# Fitting an antibody to a SUI1 domain-containing protein

The binder covers a surface made mostly of loops and strands on its target, a SUI1 domain-containing protein. Lysines and acidic residues lie there beside a small nonpolar patch. The binder is an antibody Fv, whose heavy and light chains each carry three binding loops, or CDRs.

Target sequence: MSKKKNTSGIVYSTDPNFSFEREHRESAVTLPPAEQPLKVKLDTKKRAGKVVTLIDGFIGKDEDLEKLGKELKTKCGTGGSVKDGQVLIQGDYKDKIVKWLQDWGYKPALK

Starting binder: VH: QVQLQESGPGLVKPSETLSLTCTVSGFSVSSYDLHWVRQAPGKGLEWLGVIDSDGFTDYNTPFTSRLTISVDTSKNQFSLKLSSVTAADTAVYYCARSRQKIINHWGQGTLVTVSS VL: EIVLTQSPDFQSVTPKEKVTITCRASQSLIRYLHWYQQKPDQSPKLLIKHVNILESGIPSRFSGSGSGTDFTLTINSLEAEDAATYYCQQNYDDVLTFGQGTKLEIK

A model of the two together, with the target as the first chain:
Amino acid sequence: MSKKKNTSGIVYSTDPNFSFEREHRESAVTLPPAEQPLKVKLDTKKRAGKVVTLIDGFIGKDEDLEKLGKELKTKCGTGGSVKDGQVLIQGDYKDKIVKWLQDWGYKPALK
Amino acid sequence: QVQLQESGPGLVKPSETLSLTCTVSGFSVSSYDLHWVRQAPGKGLEWLGVIDSDGFTDYNTPFTSRLTISVDTSKNQFSLKLSSVTAADTAVYYCARSRQKIINHWGQGTLVTVSS
Amino acid sequence: EIVLTQSPDFQSVTPKEKVTITCRASQSLIRYLHWYQQKPDQSPKLLIKHVNILESGIPSRFSGSGSGTDFTLTINSLEAEDAATYYCQQNYDDVLTFGQGTKLEIK
Repeated sequence: MSKKKNTSGIVYSTDPNFSFEREHRESAVTLPPAEQPLKVKLDTKKRAGKVVTLIDGFIGKDEDLEKLGKELKTKCGTGGSVKDGQVLIQGDYKDKIVKWLQDWGYKPALK
Repeated sequence: QVQLQESGPGLVKPSETLSLTCTVSGFSVSSYDLHWVRQAPGKGLEWLGVIDSDGFTDYNTPFTSRLTISVDTSKNQFSLKLSSVTAADTAVYYCARSRQKIINHWGQGTLVTVSS
Repeated sequence: EIVLTQSPDFQSVTPKEKVTITCRASQSLIRYLHWYQQKPDQSPKLLIKHVNILESGIPSRFSGSGSGTDFTLTINSLEAEDAATYYCQQNYDDVLTFGQGTKLEIK
């Protein structure tokens, strides 16, 4: 799983006379778990009839999203991806993921 | 530096297909969600659709039968085709990029007039 | 379709005044409500994401608030350069929608 290129810094940089912020991730602040507007849903449209569980709406640094994604993949024991504010977990883990997120202090919404 | 630039004909005849290209620099079209948004003269913004980094599209409901968004990774471009246009399709057309599903980079826009 | 209704449609304002623009959604958005500024003959610019998070480079006189279906953009001390049309926008659904816009002019 790879980060988006604009978050890995600086193989190429933003204009240095303008802002060091352009080298940084688009959000410099990760919201606390209770403030995260996470949504957990099932999706079949991207996987040729196989179900995936999507966790959308994360606000924060890409590295913090990767940590969340890694924890979820480890708990589920399955594959997935992390990108662009979303964690994708292979399989139907919606109910378990909602519970684990709640145990970790999140307040996820079901869609 | 992230840039998006629209190009294409500024005049299209009714019933024909409006076709626009967005050329991007500073990022790969395969790495982001890419959008088309339009604005009729003197009116508000209207979202047309998106193509995500995996190549899947979502279109605004009125456009599902007429709109095609596609990507050309070899040219680092993405495009819009809107079929069967009428005068109601006259607008400034913007291409845009989103991050975390929020549009934060816009092209400068190109006016397309639908007229005989 | 999620409908966003802004108020007012138009406001003539004096510099240094506090300006408030509202956006009402046809259903709850949680925090999936964002604000854009569009100056005459320019592309839209993202101001505020997720109700109250300022985009980088946006002056602190801009702020956002609200929850559920009722949201507010506030300009705390208007400057002449703030004359523009302001749009709320939701991405709660897969289909994005904008409010109809609120135009601010300087008296």

All structures and outcomes are computed rather than measured, with each effect inferred by comparing predicted interfaces. Each design modifies the incumbent, the best binder so far, and its substitutions carry forward only if it takes over. Numbering runs sequentially along each chain, rather than by an antibody convention.

## Design 1

Light-chain Tyr32 rests against target Pro37, Lys39 and Gly57 and hydrogen-bonds to the proline's backbone; light-chain Ser56 grazes target Glu21. With Tyr32 to Val and Ser56 to Arg, is binding tightened or loosened?

Prediction: Greatly loosened, by the look of it. No reliable complex emerges. Valine's short reach and missing hydroxyl are plausible causes, though the arginine may contribute.

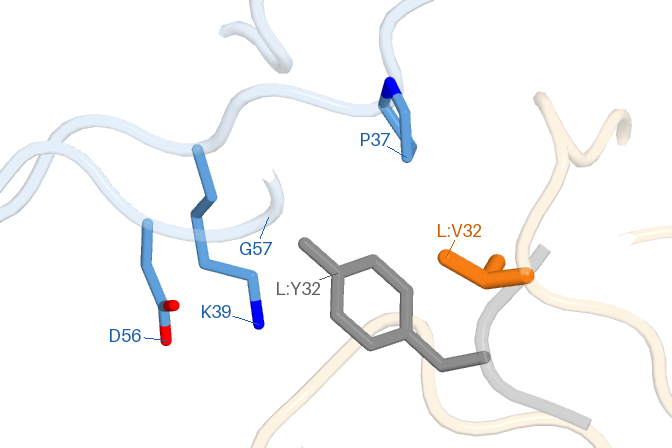
Light-chain Tyr32 to Val, with the old side chain gray, the new one orange, and target Pro37, Lys39 and Gly57 blue. The close-ups each come from a single predicted structure, whose polar contacts are dashed; the discussion ignores those that don't recur across predictions.

## Design 2

Heavy-chain Phe56 leans on target Lys46, heavy-chain Lys101 brushes target Asp56, Asp84 and Gln86, and light-chain Asp94 salt-bridges target Lys41. Which direction does binding move with Phe56 to Asp, Lys101 to Asn and Asp94 to Tyr?

Prediction: Sharply downward. The binder cannot be placed with confidence. Removing two charges that complement the target may be responsible.

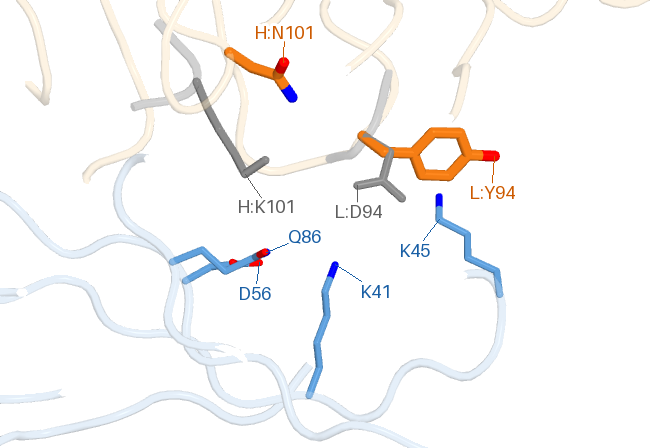
Light-chain Asp94 to Tyr and heavy-chain Lys101 to Asn, overlaid on the earlier pose near target Lys41, Lys45, Asp56 and Gln86.

## Design 3

Heavy-chain Ser53 hydrogen-bonds to target Lys83; light-chain Lys49, in the framework, has no lasting contact. Do Ser53 to Glu and Lys49 to Tyr weaken the interaction?

Prediction: Yes, they weaken it. The glutamate pairs with target Arg22 and Lys83, and the tyrosine engages target Arg25. However, the binder shifts and CDR-H3 loses bonds to target Asp62 and Asp84, which may outweigh those gains.

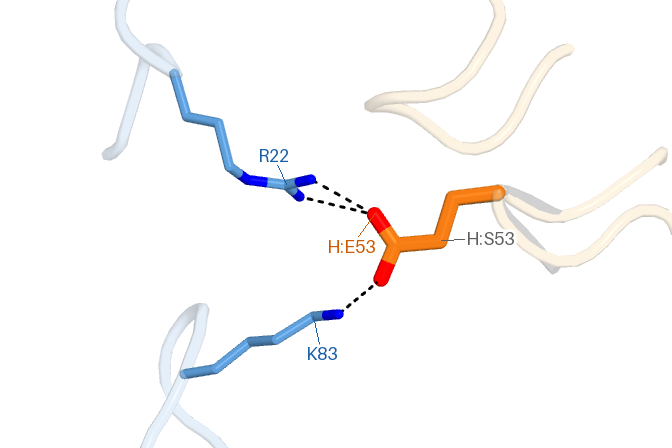
Heavy-chain Ser53 to Glu beside target Arg22 and Lys83, with the old binder overlaid on the new pose.

## Design 4

In CDR-H3, heavy-chain Arg99 touches target Glu26 and salt-bridges target Asp62, while heavy-chain Gln100 hydrogen-bonds to target Gly60 and Asp84. True or false: Arg99 to His with Gln100 to Arg would cost some binding.

Prediction: False; this design gains binding and becomes the incumbent. The new arginine keeps the glutamine's bonds, takes over the salt bridge and lies against target Gly85; the histidine hydrogen-bonds to target Asp84. This arrangement probably suits the acidic loops better, though neither substitution is tested alone.

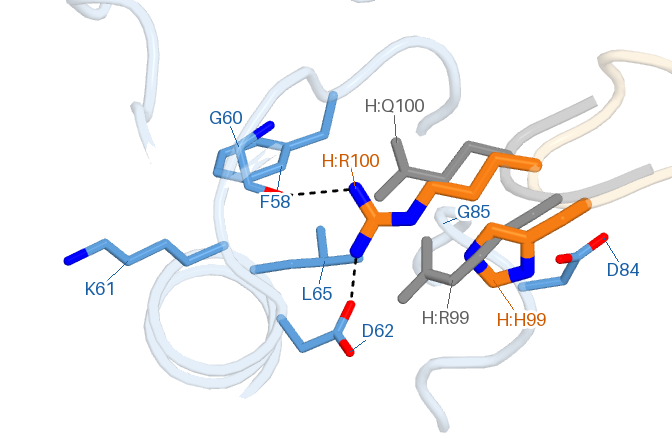
Heavy-chain Arg99 to His and Gln100 to Arg among target Gly60, Asp62, Asp84 and Gly85.

## Design 5

Heavy-chain Arg97 has no steady partner; light-chain Tyr92 lies along target Lys39 and bonds to it through its own backbone. With Arg97 to Tyr and Tyr92 to Glu, is binding tightened or loosened?

Prediction: Loosened, it appears. The backbone bond survives, but the packing disappears, as does light-chain Asp94's bridge to target Lys41. A ring may suit the nonpolar stem of target Lys39 better than an acid does.

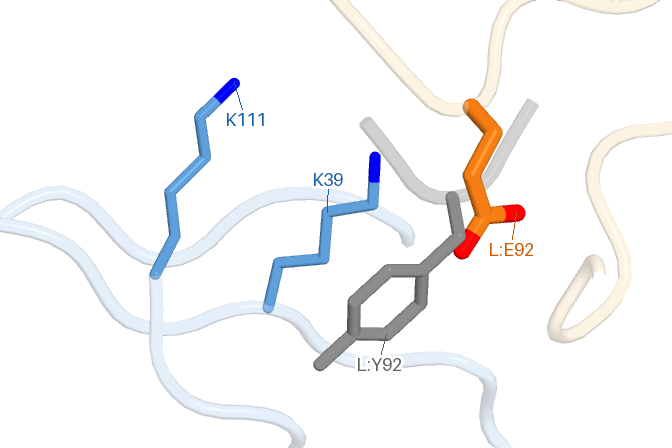
Light-chain Tyr92 to Glu near target Lys39 and Lys111.

## Design 6

Light-chain Leu54 and Ser56, in CDR-L2, both skim target Glu26. Which direction does binding move with Leu54 to Phe and Ser56 to Thr?

Prediction: Nowhere; it stays about flat, and the incumbent remains. Both new residues graze target His24, and the phenylalanine also brushes target Arg25. Contacts rearrange elsewhere, but these positions seem peripheral.

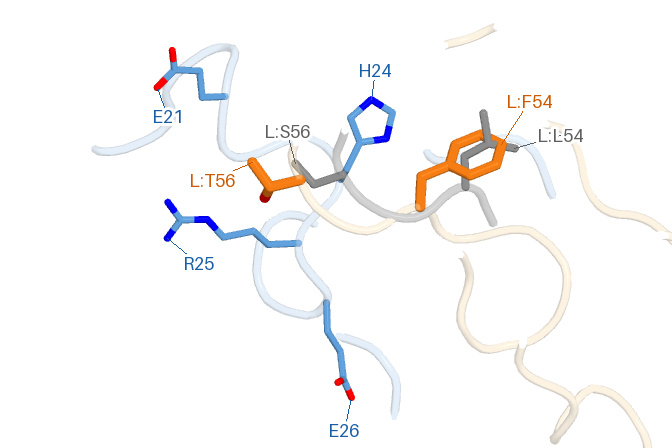
Light-chain Leu54 to Phe and Ser56 to Thr near target His24, Arg25 and Glu26.

## Design 7

Heavy-chain Arg97 lacks a stable contact, light-chain Arg31 rests on target Pro37, and light-chain Leu54 grazes target Glu26. Do Arg97 to Asn, Arg31 to Asp and Leu54 to Phe weaken the interaction?

Prediction: Yes, severely. No dependable pose is found. Since the phenylalanine is tolerated in Design 6, suspicion falls on losing one or both arginines.

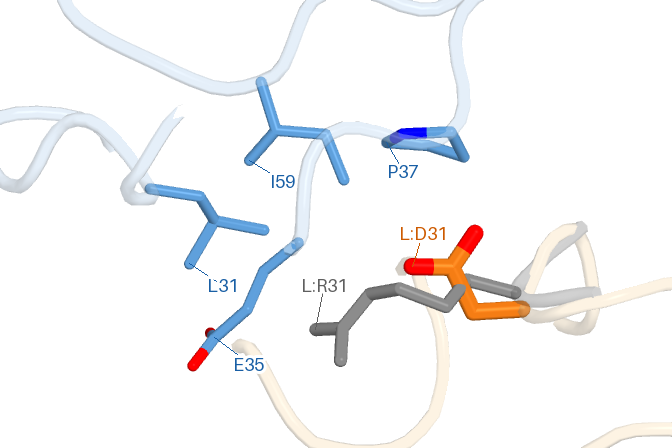
Light-chain Arg31 to Asp, overlaid on the earlier pose near target Leu31, Glu35, Pro37 and Ile59.

## Design 8

Heavy-chain Phe56 leans on target Lys46, heavy-chain His99 hydrogen-bonds to target Asp84, and light-chain Asn52 has no regular partner. True or false: Phe56 to Asp, His99 to Arg and Asn52 to Asp would cost some binding.

Prediction: False; binding improves, and all three carry forward. Heavy-chain Asp56 touches target Lys45 and, along with heavy-chain Asp54, salt-bridges target Lys46. The arginine pairs with target Asp62, while light-chain Asp52 stays unengaged. Charge matching probably helps, and Design 2's loss now looks more attributable to its other substitutions.

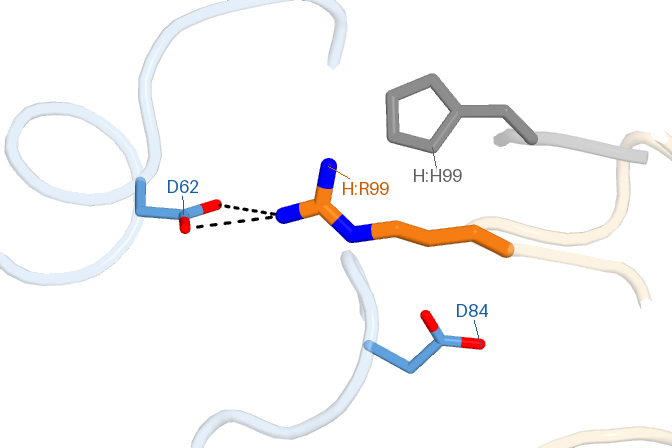
Heavy-chain His99 to Arg beside target Asp62 and Asp84.

## Design 9

Heavy-chain Arg99 pairs with target Asp62; light-chain Ile53 just reaches target Ile59. With Arg99 to Lys and Ile53 to Pro, is binding tightened or loosened?

Prediction: Much loosened, apparently. The lysine loses the bridge and only grazes target Asp84, while the proline makes no lasting contact. Lysine's shorter reach, or distortion of CDR-L2 by proline, could be responsible.

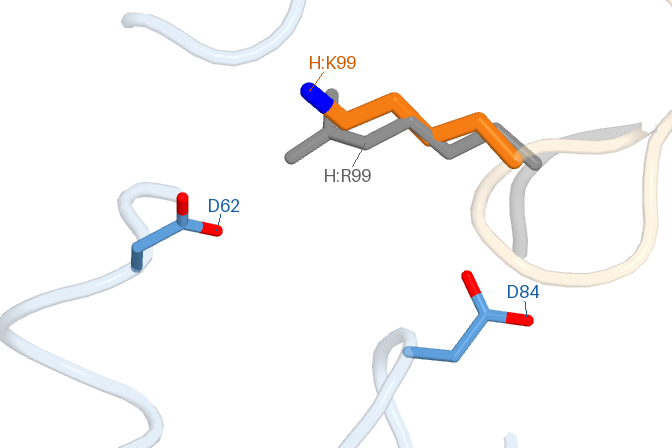
Heavy-chain Arg99 to Lys near target Asp62 and Asp84.

## Design 10

Light-chain His50 sits against target Ile59; light-chain Leu54 now has no steady contact. Which direction does binding move with His50 to Ile and Leu54 to Gln?

Prediction: Steeply downward. The isoleucine still meets target Ile59, but the binder shifts. CDR-H3 loses a salt bridge to target Asp62 and a bond to target Gly60, which new contacts with target Lys45 and Ala109 seemingly cannot offset.

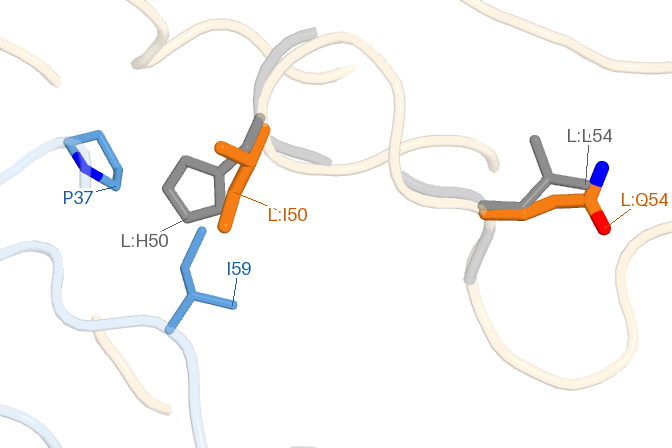
Light-chain His50 to Ile and Leu54 to Gln near target Pro37 and Ile59, with the old binder overlaid on the new pose.

## Design 11

Heavy-chain Asp33 lies near the like-charged target Asp84, heavy-chain Ser53 hydrogen-bonds to target Lys83, and heavy-chain Arg99 bridges to target Asp62. Do Asp33 to Ala, Ser53 to Thr and Arg99 to His weaken the interaction?

Prediction: No, it tightens, giving a new incumbent. The alanine grazes target Asp84, the threonine rests on target Lys83, and the histidine touches target His24 and hydrogen-bonds to target Glu26. Relief of charge repulsion is a plausible cause.

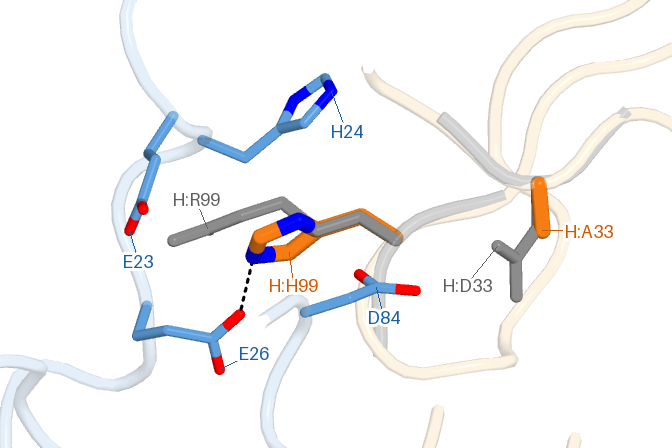
Heavy-chain Arg99 to His and Asp33 to Ala near target His24, Glu26 and Asp84, with the old binder overlaid on the new pose.

## Design 12

Heavy-chain Thr53 contacts target Lys83; heavy-chain His99 meets target His24 and Glu26. True or false: Thr53 to Ser with His99 to Arg would cost some binding.

Prediction: False; binding is essentially retained, and the incumbent stays. The serine hydrogen-bonds to target Lys83, and the arginine salt-bridges target Glu26 and Asp62. This binder differs from Design 8 only by heavy-chain Ala33, which therefore probably explains Design 11's gain.

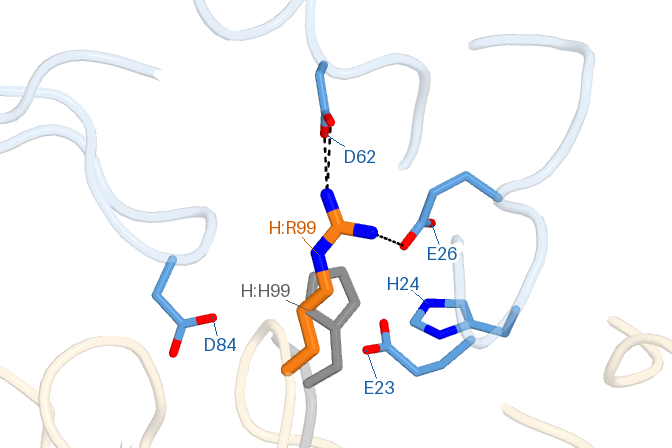
Heavy-chain His99 to Arg among target His24, Glu26 and Asp62.

## Design 13

Heavy-chain Gly26 has no stable partner, and heavy-chain Tyr32 touches target His24. Heavy-chain Arg100 salt-bridges target Glu26 and Asp62, hydrogen-bonds to target Phe58, Gly60 and Asp84, and covers target Gly85. With Gly26 to Gln, Tyr32 to Leu and Arg100 to His, is binding tightened or loosened?

Prediction: Greatly loosened, it seems. Neither glutamine nor leucine engages the target. The histidine hydrogen-bonds to target Asp62, but both salt bridges and the bonds to target Phe58 and Gly60 vanish, probably explaining much of the drop.

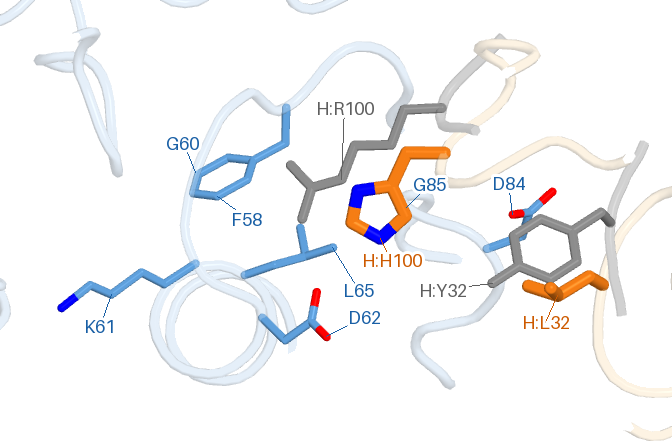
Heavy-chain Arg100 to His and Tyr32 to Leu, with target Phe58, Gly60, Asp62 and Asp84.

## Design 14

Heavy-chain Thr53 touches target Lys83, heavy-chain Asp54 bridges target Lys46 and Lys83, and heavy-chain Arg100 holds its network around target Glu26 and Asp62. Which direction does binding move with Thr53 to Glu, Asp54 to Tyr and Arg100 to Asn?

Prediction: Far downward. The tyrosine reaches target Ser81, Lys83 and Leu88, and the asparagine keeps bonds to target Phe58 and Asp84, but both positions lose their salt bridges. The glutamate sits near target Asp84, likely adding repulsion.

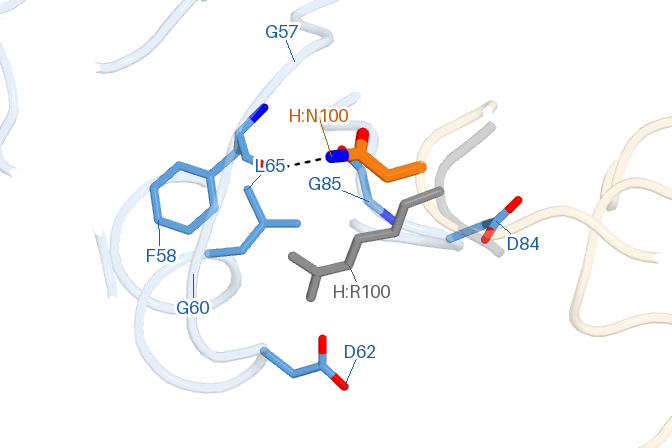
Heavy-chain Arg100 to Asn among target Phe58, Gly60, Asp62 and Asp84.

## Design 15

Heavy-chain Ser30 makes no lasting contact. Light-chain Tyr32 and Tyr92 both lie against target Lys39, and the former also touches target Pro37 and bonds to its backbone. Do Ser30 to Gln, Tyr32 to Met and Tyr92 to Trp weaken the interaction?

Prediction: Yes, they weaken it. The glutamine stays unengaged, the methionine touches target Pro37 and Gly57, and the tryptophan spans target Pro37, Lys39 and Ala109. Like valine in Design 1, methionine lacks tyrosine's ring and hydroxyl, which may explain the loss.

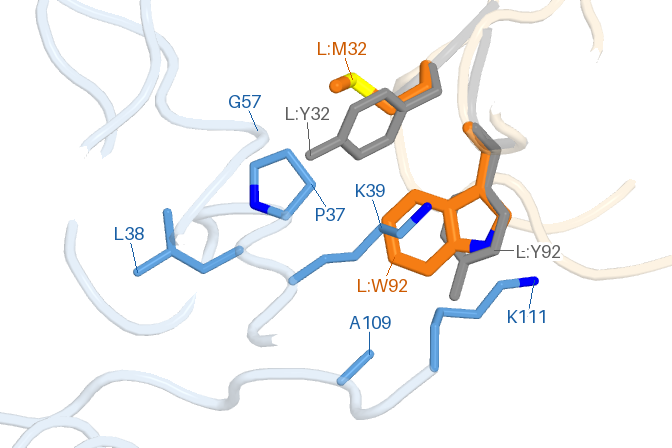
Light-chain Tyr32 to Met and Tyr92 to Trp near target Pro37, Lys39 and Ala109, with the old binder overlaid on the new pose.

## What this target wants

Design 11 is the overall best, predicted to bind far better than the start. It carries heavy-chain Ala33, Thr53, Asp56, His99 and Arg100, plus light-chain Asp52.

Final binder: VH: QVQLQESGPGLVKPSETLSLTCTVSGFSVSSYALHWVRQAPGKGLEWLGVIDTDGDTDYNTPFTSRLTISVDTSKNQFSLKLSSVTAADTAVYYCARSHRKIINHWGQGTLVTVSS VL: EIVLTQSPDFQSVTPKEKVTITCRASQSLIRYLHWYQQKPDQSPKLLIKHVDILESGIPSRFSGSGSGTDFTLTINSLEAEDAATYYCQQNYDDVLTFGQGTKLEIK

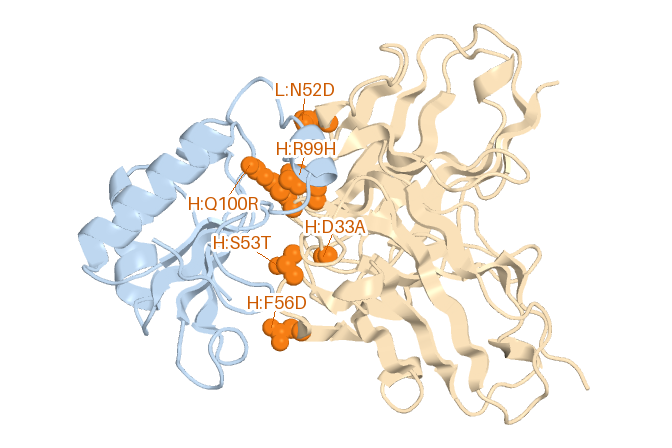
The final complex, with the target pale blue, the binder pale orange and side chains that differ from the start as orange spheres.

Because substitutions come in groups, most preferences are inferred. In the heavy chain, the predictions favor arginine at 100, long enough to reach both target acids and backbone, and aspartates at 52, 54 and 56 facing target Lys46 and Lys83. They prefer a small, neutral residue at 33, and accept histidine or arginine at 99 and serine or threonine at 53.

In the light chain, they favor keeping Arg31, Tyr32 and Tyr92 around target Pro37 and Lys39, along with light-chain His50 against target Ile59 and light-chain Asp94 opposite target Lys41.

They disfavor acids near target Asp84, shorter side chains at heavy-chain 100, possibly proline in CDR-L2, and new contacts gained at the expense of CDR-H3's hold on the acidic loops.